# Designing a nanobody against a fungal ACB domain

The target is an ACB (acyl-CoA-binding) domain-containing protein from the leotiomyceta fungi, and the sequence used may be a single domain of it. The binding site is mostly helical, with a lysine-rich stretch running into a loop beside a patch of leucines and tyrosines.

Target sequence: MVAQSAEFTKATEESKKLKSKPNNDQLLKLYALYKIGTGEDFSKATAPGMFDMTGKAKYNAWKAEVEKGTKPEDAQKEYVKFVEELKSSLGFNA

Starting binder, a 114-residue nanobody (VHH): QVQLVESGGGLVQVGGSLRLSCVVSGSIPIWADYGWYRQAPGKRREMVADISIFDTTIYAGSVKGRFTISRDNAKKTSYLQMNNVKPEDTGVYYCRLEDFQVYWGQGTQVTVSS

In silico complex, binder last:
Amino acid sequence: MVAQSAEFTKATEESKKLKSKPNNDQLLKLYALYKIGTGEDFSKATAPGMFDMTGKAKYNAWKAEVEKGTKPEDAQKEYVKFVEELKSSLGFNA
Amino acid sequence: QVQLVESGGGLVQVGGSLRLSCVVSGSIPIWADYGWYRQAPGKRREMVADISIFDTTIYAGSVKGRFTISRDNAKKTSYLQMNNVKPEDTGVYYCRLEDFQVYWGQGTQVTVSS
Repeated sequence: MVAQSAEFTKATEESKKLKSKPNNDQLLKLYALYKIGTGEDFSKATAPGMFDMTGKAKYNAWKAEVEKGTKPEDAQKEYVKFVEELKSSLGFNA
Repeated sequence: QVQLVESGGGLVQVGGSLRLSCVVSGSIPIWADYGWYRQAPGKRREMVADISIFDTTIYAGSVKGRFTISRDNAKKTSYLQMNNVKPEDTGVYYCRLEDFQVYWGQGTQVTVSS
């Protein structure tokens, strides 16, 4: 397990208070950054079943982020930054 | 410490309606998937409904058109609206949450009486 920064933990809670739901691409970005930011090992990921379209999208987003070489500490920072962008664009219920 | 608490179960007459709720406590991401499963006496636990991070829904054939899954991300709550219930809907209903791991509630009993 990778230590989670206070900023990352806060961003996780704030993402639950967005006024509008992020679109599918935004949700997948949050997912992929979260998986890497928490230290999940993609080499141990189970490929989703043939008819699990959401699982496929999540798996592929996580895979793509791993292939960029994103490290856990940087994923946490990117997650924080992205949540701040979402708060600005989608609204936030403080 | 993610915990799932189901409520709303109980006795309901054939043809009636019941609404189950599942409240999640603890820190979960907005992209979590919610599901409802059930286990009838002497049978294996089966999927009833699932709602993905994209708000796409999947239903077991036996409940399609009668049950509706929904969620309220701000309240961290999933709902199962059960309409036109049948005796075969009797069982323990479990809330399921998946983020990077799977969580289950303790279950709530639904009993359909004639």

Residues are numbered sequentially along each chain, not by an antibody scheme, and CDR1 to CDR3 are the nanobody's binding loops. All structures and binding effects here are computed, not measured in a laboratory. Each round makes its swaps in the working design, the best so far, and is compared with it.

## Round 1: F54->L + I58->E

In CDR2, binder F54 rests against target N24, L28, T54 and A57, while binder I58 has no lasting contact. What follows from leucine and glutamate here?

Prediction: The variant is a poorer predicted binder. No reliable pose emerges, and neither swap can be blamed individually.

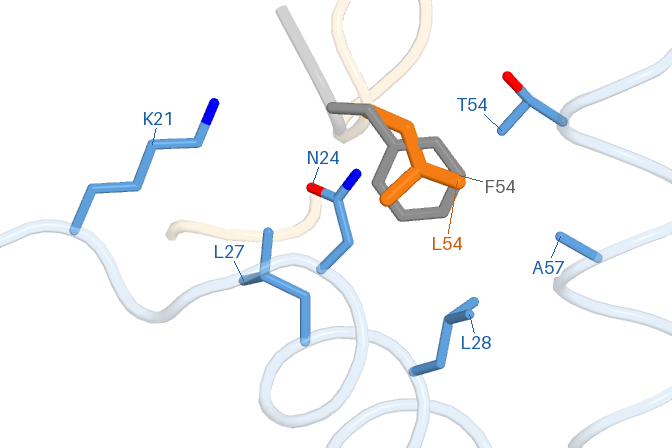
F54->L near target N24, L28, T54 and A57, with the old side chain gray, the new one orange and target residues blue. These views use one predicted model apiece and draw its polar contacts as dashes; the text goes by what most predictions agree on, which may be fewer bonds.

## Round 2: S52->V

Binder S52 in CDR2 touches target T54 and hydrogen-bonds to it. How does valine compare?

Prediction: Valine makes a much poorer predicted binder, with no dependable placement on the target. Losing the hydroxyl probably removes a useful hydrogen bond, and the branched side chain may crowd the spot.

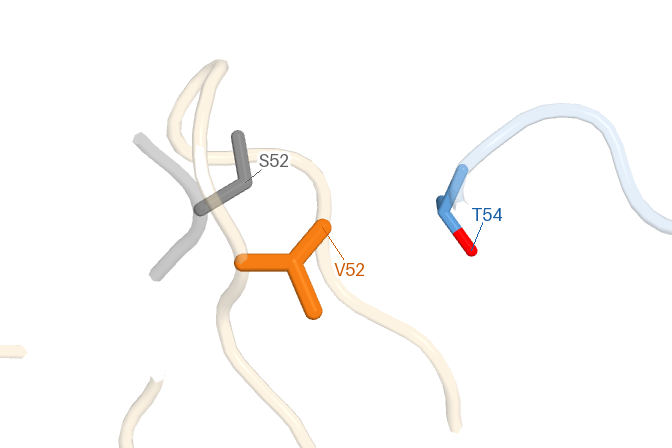
S52->V beside target T54.

## Round 3: I53->S + T56->I

In CDR2, binder I53 lies against target K58 and makes a backbone hydrogen bond to target K21. Binder T56 only grazes target T54. What happens when both change?

Prediction: A poorer predicted binder results, its pose uncertain. Serine may offer too little nonpolar surface, but this round cannot separate the swaps.

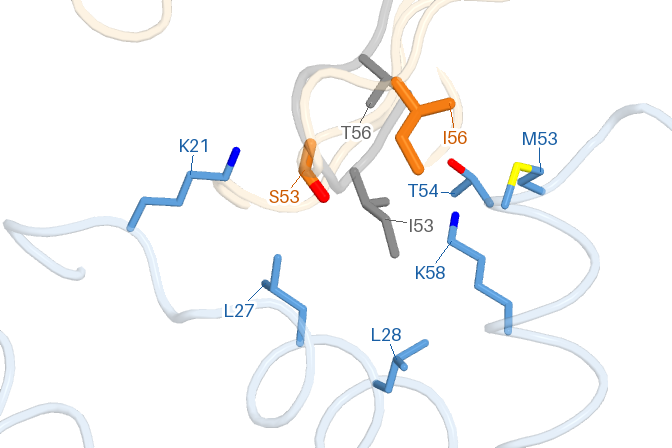
I53->S + T56->I with target K21, M53, T54 and K58.

## Round 4: S27->W

Binder S27 in CDR1 hydrogen-bonds to target E13 and K16. What does tryptophan do in its place?

Prediction: It gives a poorer predicted binder, so the starting sequence remains the working design. There is no trustworthy pose to inspect, though a bulky ring plausibly suits these charged neighbours less than a hydroxyl does.

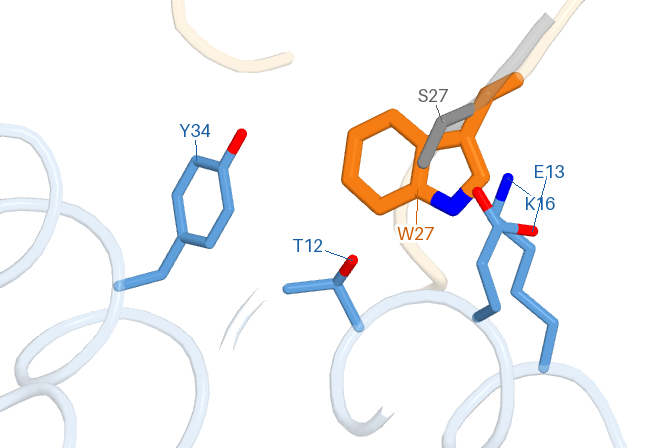
S27->W near target E13, K16 and Y34.

## Round 5: D33->G

Binder D33 in CDR1 forms a salt bridge with target K58. What is the effect of glycine?

Prediction: This is a much better predicted binder and becomes the working design. G33 has no stable target contact, and the pose shifts. Binder P29 now meets target K16, and binder I30 meets target S20 and K21. The hydrogen bonds from binder S27 to target E13 and from the binder I28 backbone to target K16 disappear, and binder W31 leaves target L30. Glycine's small size or backbone freedom may let CDR1 settle in a way that outweighs the lost bridge.

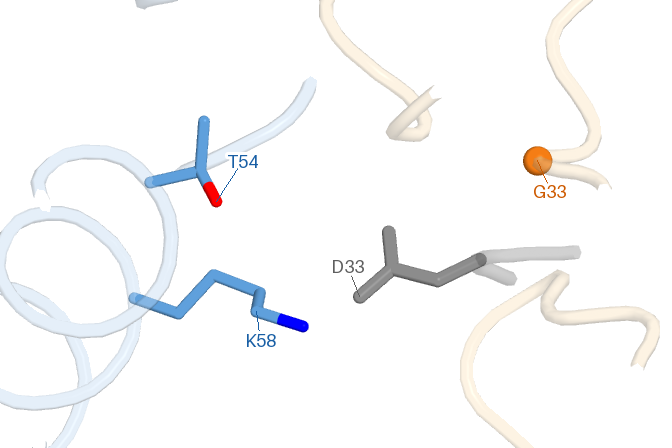
D33->G with target T54 and K58.

## Round 6: T56->I

Binder T56 in CDR2 just brushes target T54. How does isoleucine fare on its own?

Prediction: The variant is about an equally good predicted binder and is not kept. I56 also skims target T54, which probably explains the indifference. Binder S52 gains a hydrogen bond to that threonine, while binder D55 stops packing against target K21.

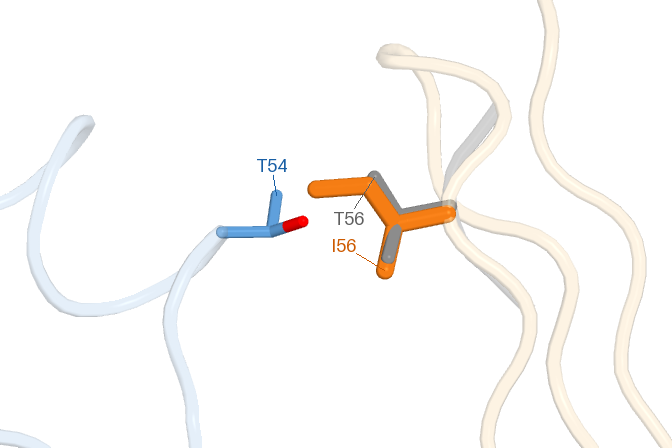
T56->I beside target T54.

## Round 7: P29->I

Binder P29 in CDR1 leans on target K16. What does isoleucine change?

Prediction: The design becomes a much poorer predicted binder. I29 still reaches target K16, and CDR2 gains contacts with target L27 and T54. However, binder I30 leaves target S20 and K21, and binder D55 loses its packing on that lysine. Proline's rigid ring may hold CDR1 in the shape that positions its neighbour.

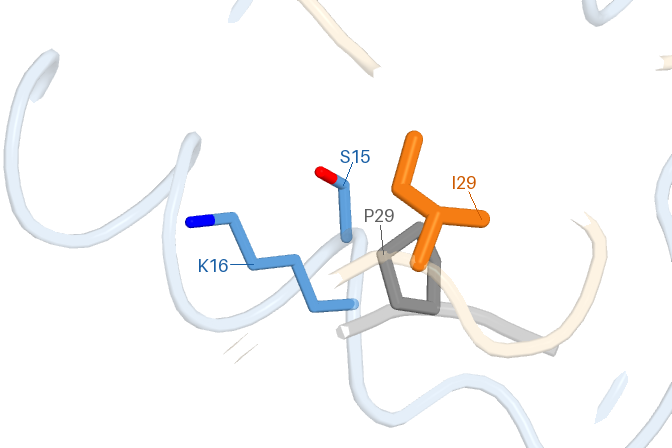
P29->I with target S15 and K16.

## Round 8: E98->D

Binder E98 in CDR3 makes a salt bridge to target K58. What happens with the same charge on a shorter side chain?

Prediction: Aspartate yields a better predicted binder and joins G33 in the working design. The bridge persists, and binder S52 gains a hydrogen bond to target T54. The shorter acid may hold the lysine with less flexibility, or let CDR2 sit more comfortably.

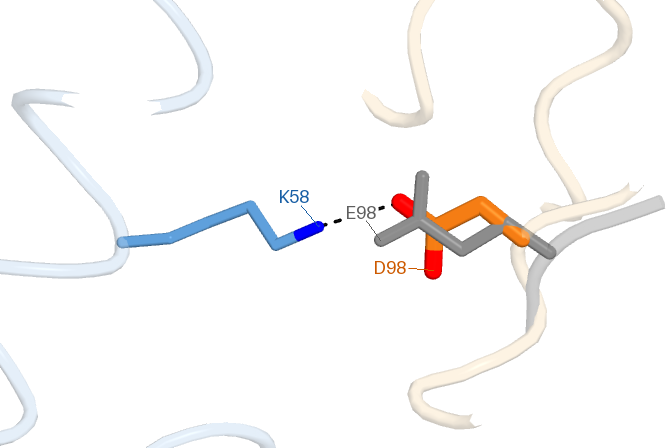
E98->D beside target K58.

## Round 9: P29->L + F54->N

Binder P29 touches target K16, and binder F54 now lies among target N24, L27, L28, T54 and A57. How do leucine and asparagine fare?

Prediction: Together they make a much poorer predicted binder that cannot be placed with confidence. A looser CDR1, a polar amide facing the target's leucines, or both could be responsible.

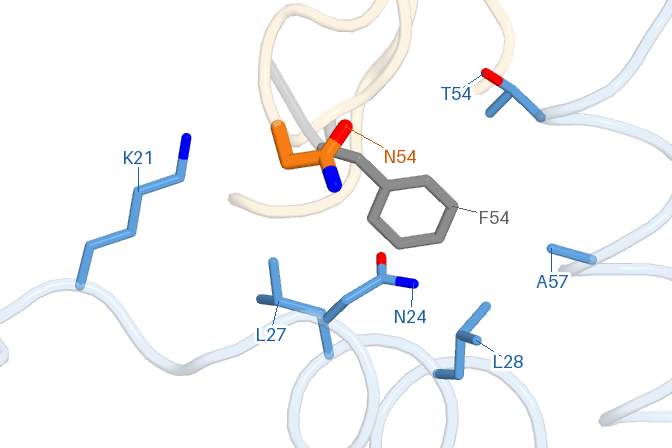
F54->N with target N24, L27, L28, T54 and A57.

## Round 10: I53->F

The backbone of binder I53 hydrogen-bonds to target K21. What does an aromatic side chain do here?

Prediction: The outcome is a much poorer predicted binder. F53 keeps the backbone bond and reaches target L27, Y31 and K58, while binder D55 no longer packs against target K21. The ring may fit awkwardly despite touching more of the target.

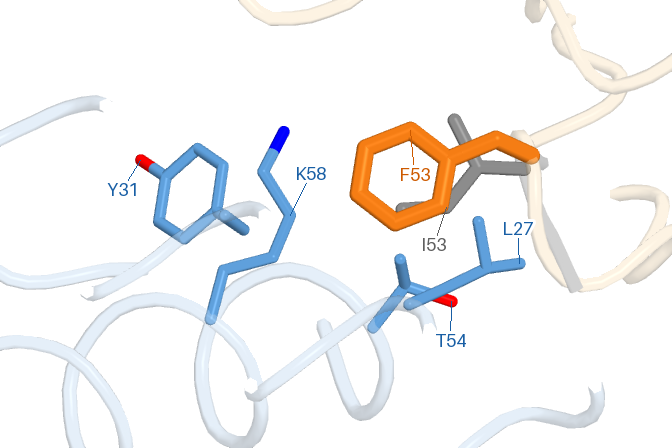
I53->F among target L27, Y31, T54 and K58.

## Round 11: I53->Y + F100->L

Binder I53 has its backbone bond to target K21, and binder F100 in CDR3 nestles against target L27, L30, Y31 and Y34. What comes of tyrosine and leucine?

Prediction: This pair is a much poorer predicted binder, without a reliable pose. Crowding in CDR2 and lost aromatic packing in CDR3 are both plausible causes.

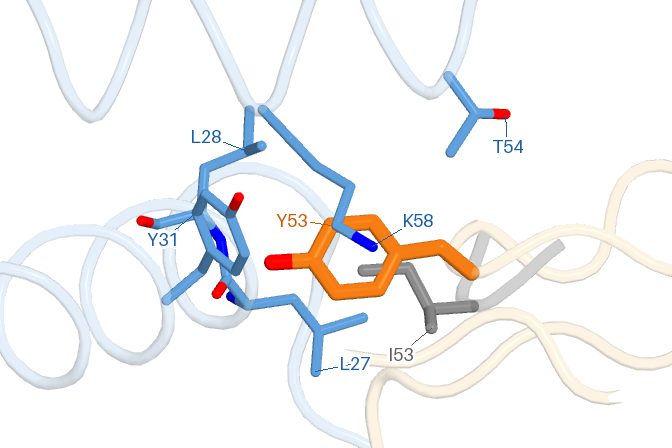
I53->Y with target L27, L28, Y31 and K58.

## Round 12: P29->T

Binder P29 sits against target K16. How does a small polar residue compare?

Prediction: Threonine gives a much poorer predicted binder. It still touches target K16, and only the packing of binder D55 on target K21 is lost. The contacts hardly explain so large a drop, which again suggests a role for proline's backbone constraint.

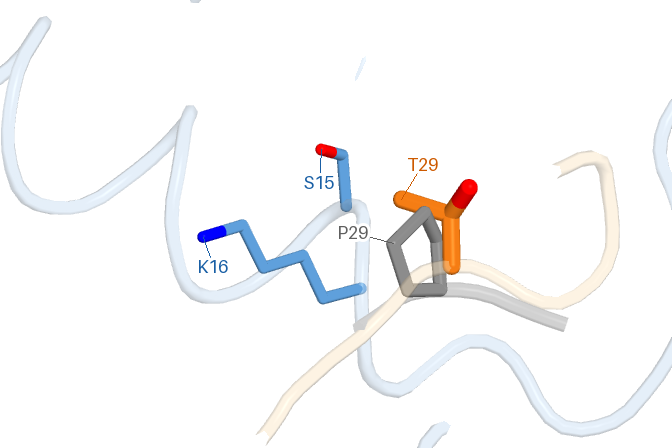
P29->T with target S15 and K16.

## Round 13: W31->F

In the working design, binder W31 in CDR1 covers target K21, P22 and L27. What follows from a smaller aromatic ring?

Prediction: A much poorer predicted binder emerges, in a shifted pose. F31 lies against target L27, L28, Y31 and K58, and CDR2 gains contacts with target F51 and T54. Binder P29 and I30 lose their hold on target K16, S20 and K21. Tryptophan's broad ring probably anchors CDR1 along the target loop.

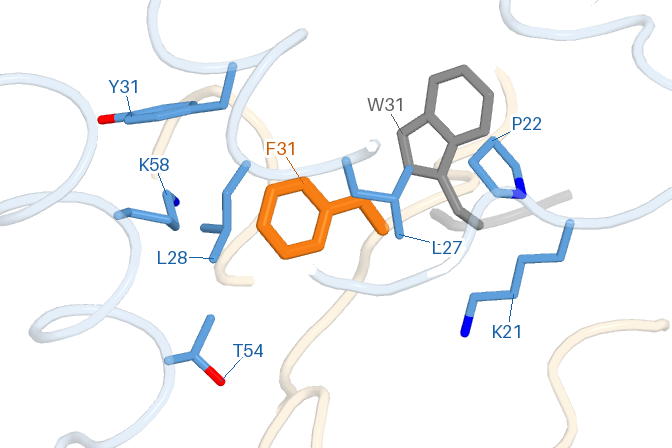
W31->F with target K21, P22, L27, L28, Y31 and K58.

## Round 14: G33->D

Binder G33 has no persistent target contact. What does restoring aspartate do now that the binder carries D98?

Prediction: The reversal is a much poorer predicted binder. D33 regains its salt bridge to target K58, and the pose moves. Binder S27 and P29 meet target Y34, and the binder F54 backbone bonds to target K21, but binder P29 and I30 leave target K16, S20 and K21. As in round 5, aspartate seems to favor a less useful seating of CDR1.

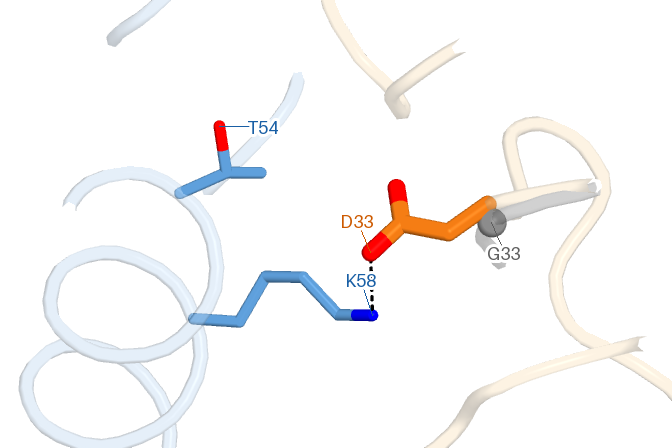
G33->D with target T54 and K58, the old binder laid onto the new pose.

## Round 15: F100->I

Binder F100 contacts target L27, L30, Y31 and Y34. How does a branched aliphatic side chain fare there?

Prediction: With isoleucine, the design is a much poorer predicted binder. I100 reaches only target Y34. CDR2 gains contacts with target L27 and T54 but loses packing on target A57 and K21. A flat ring probably spans this hydrophobic patch as isoleucine cannot.

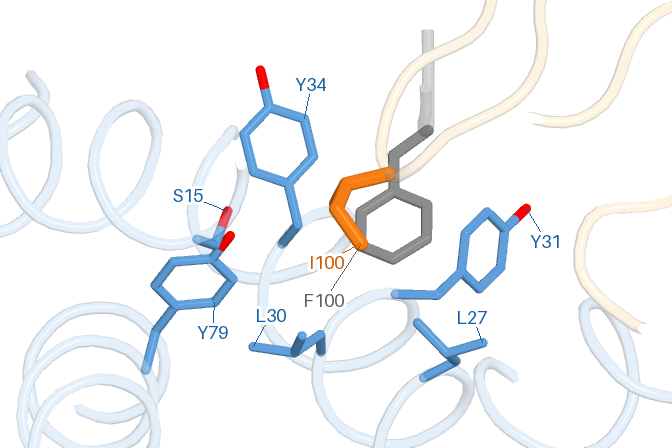
F100->I with target L27, L30, Y31 and Y34.

## Round 16: P29->Q + F54->N

Binder P29 meets target K16, while binder F54 meets target N24, L27, L28, T54 and A57. What happens with an amide at each position?

Prediction: The result is a much poorer predicted binder whose pose is unresolved. Other swaps of this proline suggest its loss could suffice, so asparagine's share remains unknown.

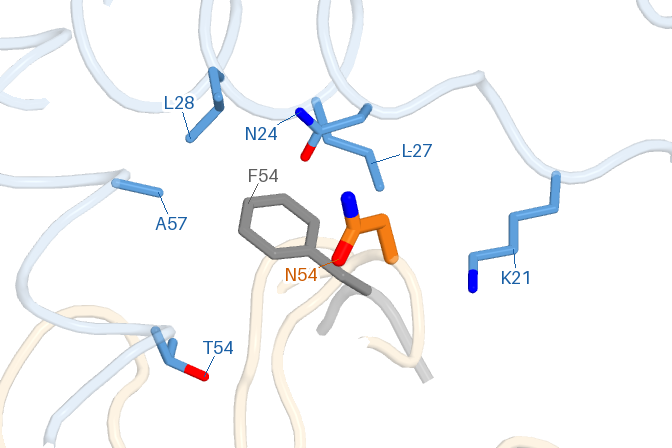
F54->N near target N24, L27, L28, T54 and A57.

## Round 17: I53->V

Binder I53 bonds to target K21 through its backbone. What does trimming one carbon from the side chain do?

Prediction: It produces a much poorer predicted binder. V53 retains the bond and touches target L27, and binder S27 bonds to target E13. Binder I30 and D55 lose packing on target S20 and K21 respectively, and binder Q101 loses a hydrogen bond to target Y34. Since both smaller and larger residues fare badly, isoleucine's exact shape probably matters.

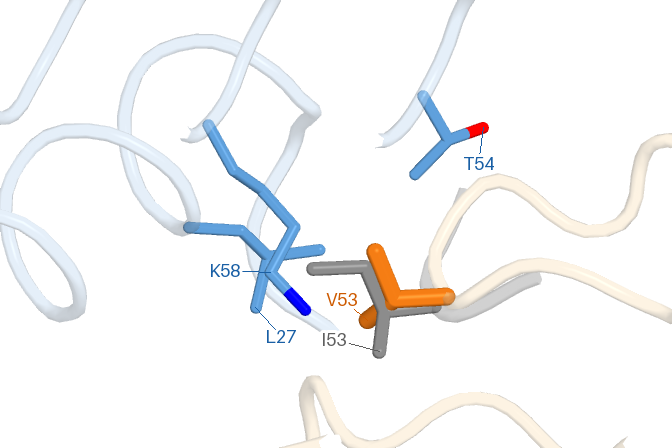
I53->V with target L27, T54 and K58.

## Round 18: F54->L + T56->I

Binder F54 rests on target N24, L27, L28, T54 and A57, and binder T56 scarcely reaches target T54. How do leucine and isoleucine fare together?

Prediction: They make a better predicted binder, and both enter the working design. L54 keeps the ring's partners except target A57, while I56 lightly brushes target M53 and T54. Binder D99 gains a salt bridge to target K16, and binder D55 loses packing on target K21.

Leucine may fit well against the target's leucines, and T56->I alone changes little in round 6. Yet F54->L is never tested alone, and it fares worse in round 1 with another partner swap and background, so the credit stays with the pair.

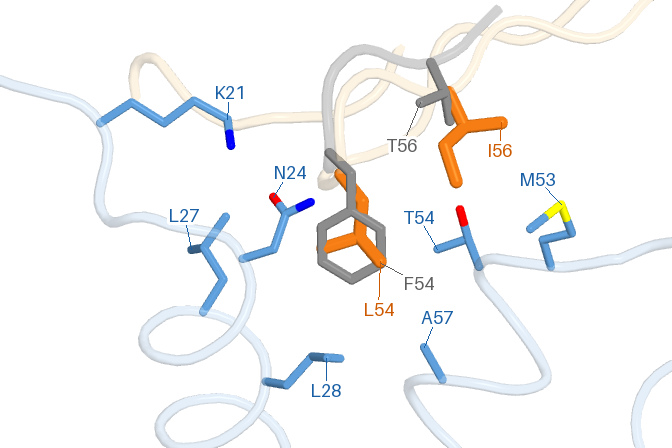
F54->L + T56->I with target N24, L27, L28, M53 and T54.

## The resulting design

The best design overall carries D33->G + F54->L + T56->I + E98->D. It is a much better predicted binder than the start, with a confidently modelled interface.

Final sequence: QVQLVESGGGLVQVGGSLRLSCVVSGSIPIWAGYGWYRQAPGKRREMVADISILDITIYAGSVKGRFTISRDNAKKTSYLQMNNVKPEDTGVYYCRLDDFQVYWGQGTQVTVSS

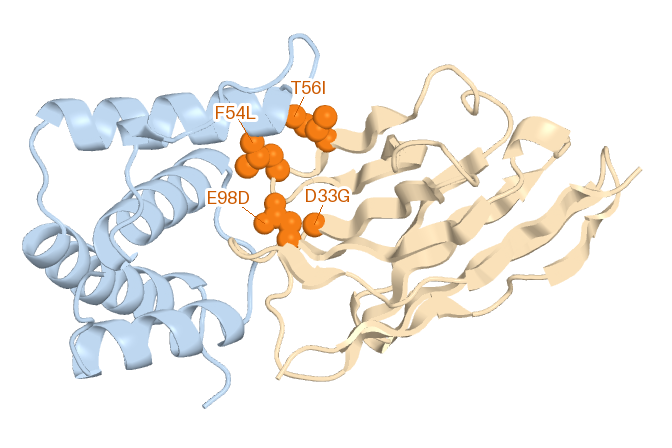
The whole final complex, with the target pale blue, the binder pale orange and side chains that differ from the start as orange spheres.

## What this target wants from a binder

In CDR1, the predictions favor rigid P29, nonpolar I30 and a broad W31 ring, laid along target K16, S20, K21, P22 and L27. Glycine at binder position 33 appears to permit this arrangement.

In CDR2, they favor a small hydroxyl at position 52 for bonding to target T54. Position 53 prefers isoleucine, with its backbone bonded to target K21 and its side chain against target K58. A hydrophobic residue at binder position 54, leucine in the best design, meets target L27 and L28, while binder position 56 is peripheral and accepts threonine or isoleucine.

In CDR3, they favor aromatic F100 against target L30, Y31 and Y34. Around the nonpolar contacts, binder aspartates pair with target lysines: D55 with K21, D98 with K58 and D99 with K16. Among these acids only position 98 is varied, and there aspartate is preferred to glutamate.

The predictions argue against replacing binder P29, W31, S52, I53 or F100, even with similar residues, and against aspartate at binder position 33. An extra contact or salt bridge can accompany weaker predicted binding, especially when CDR1 loses its place along the target loop.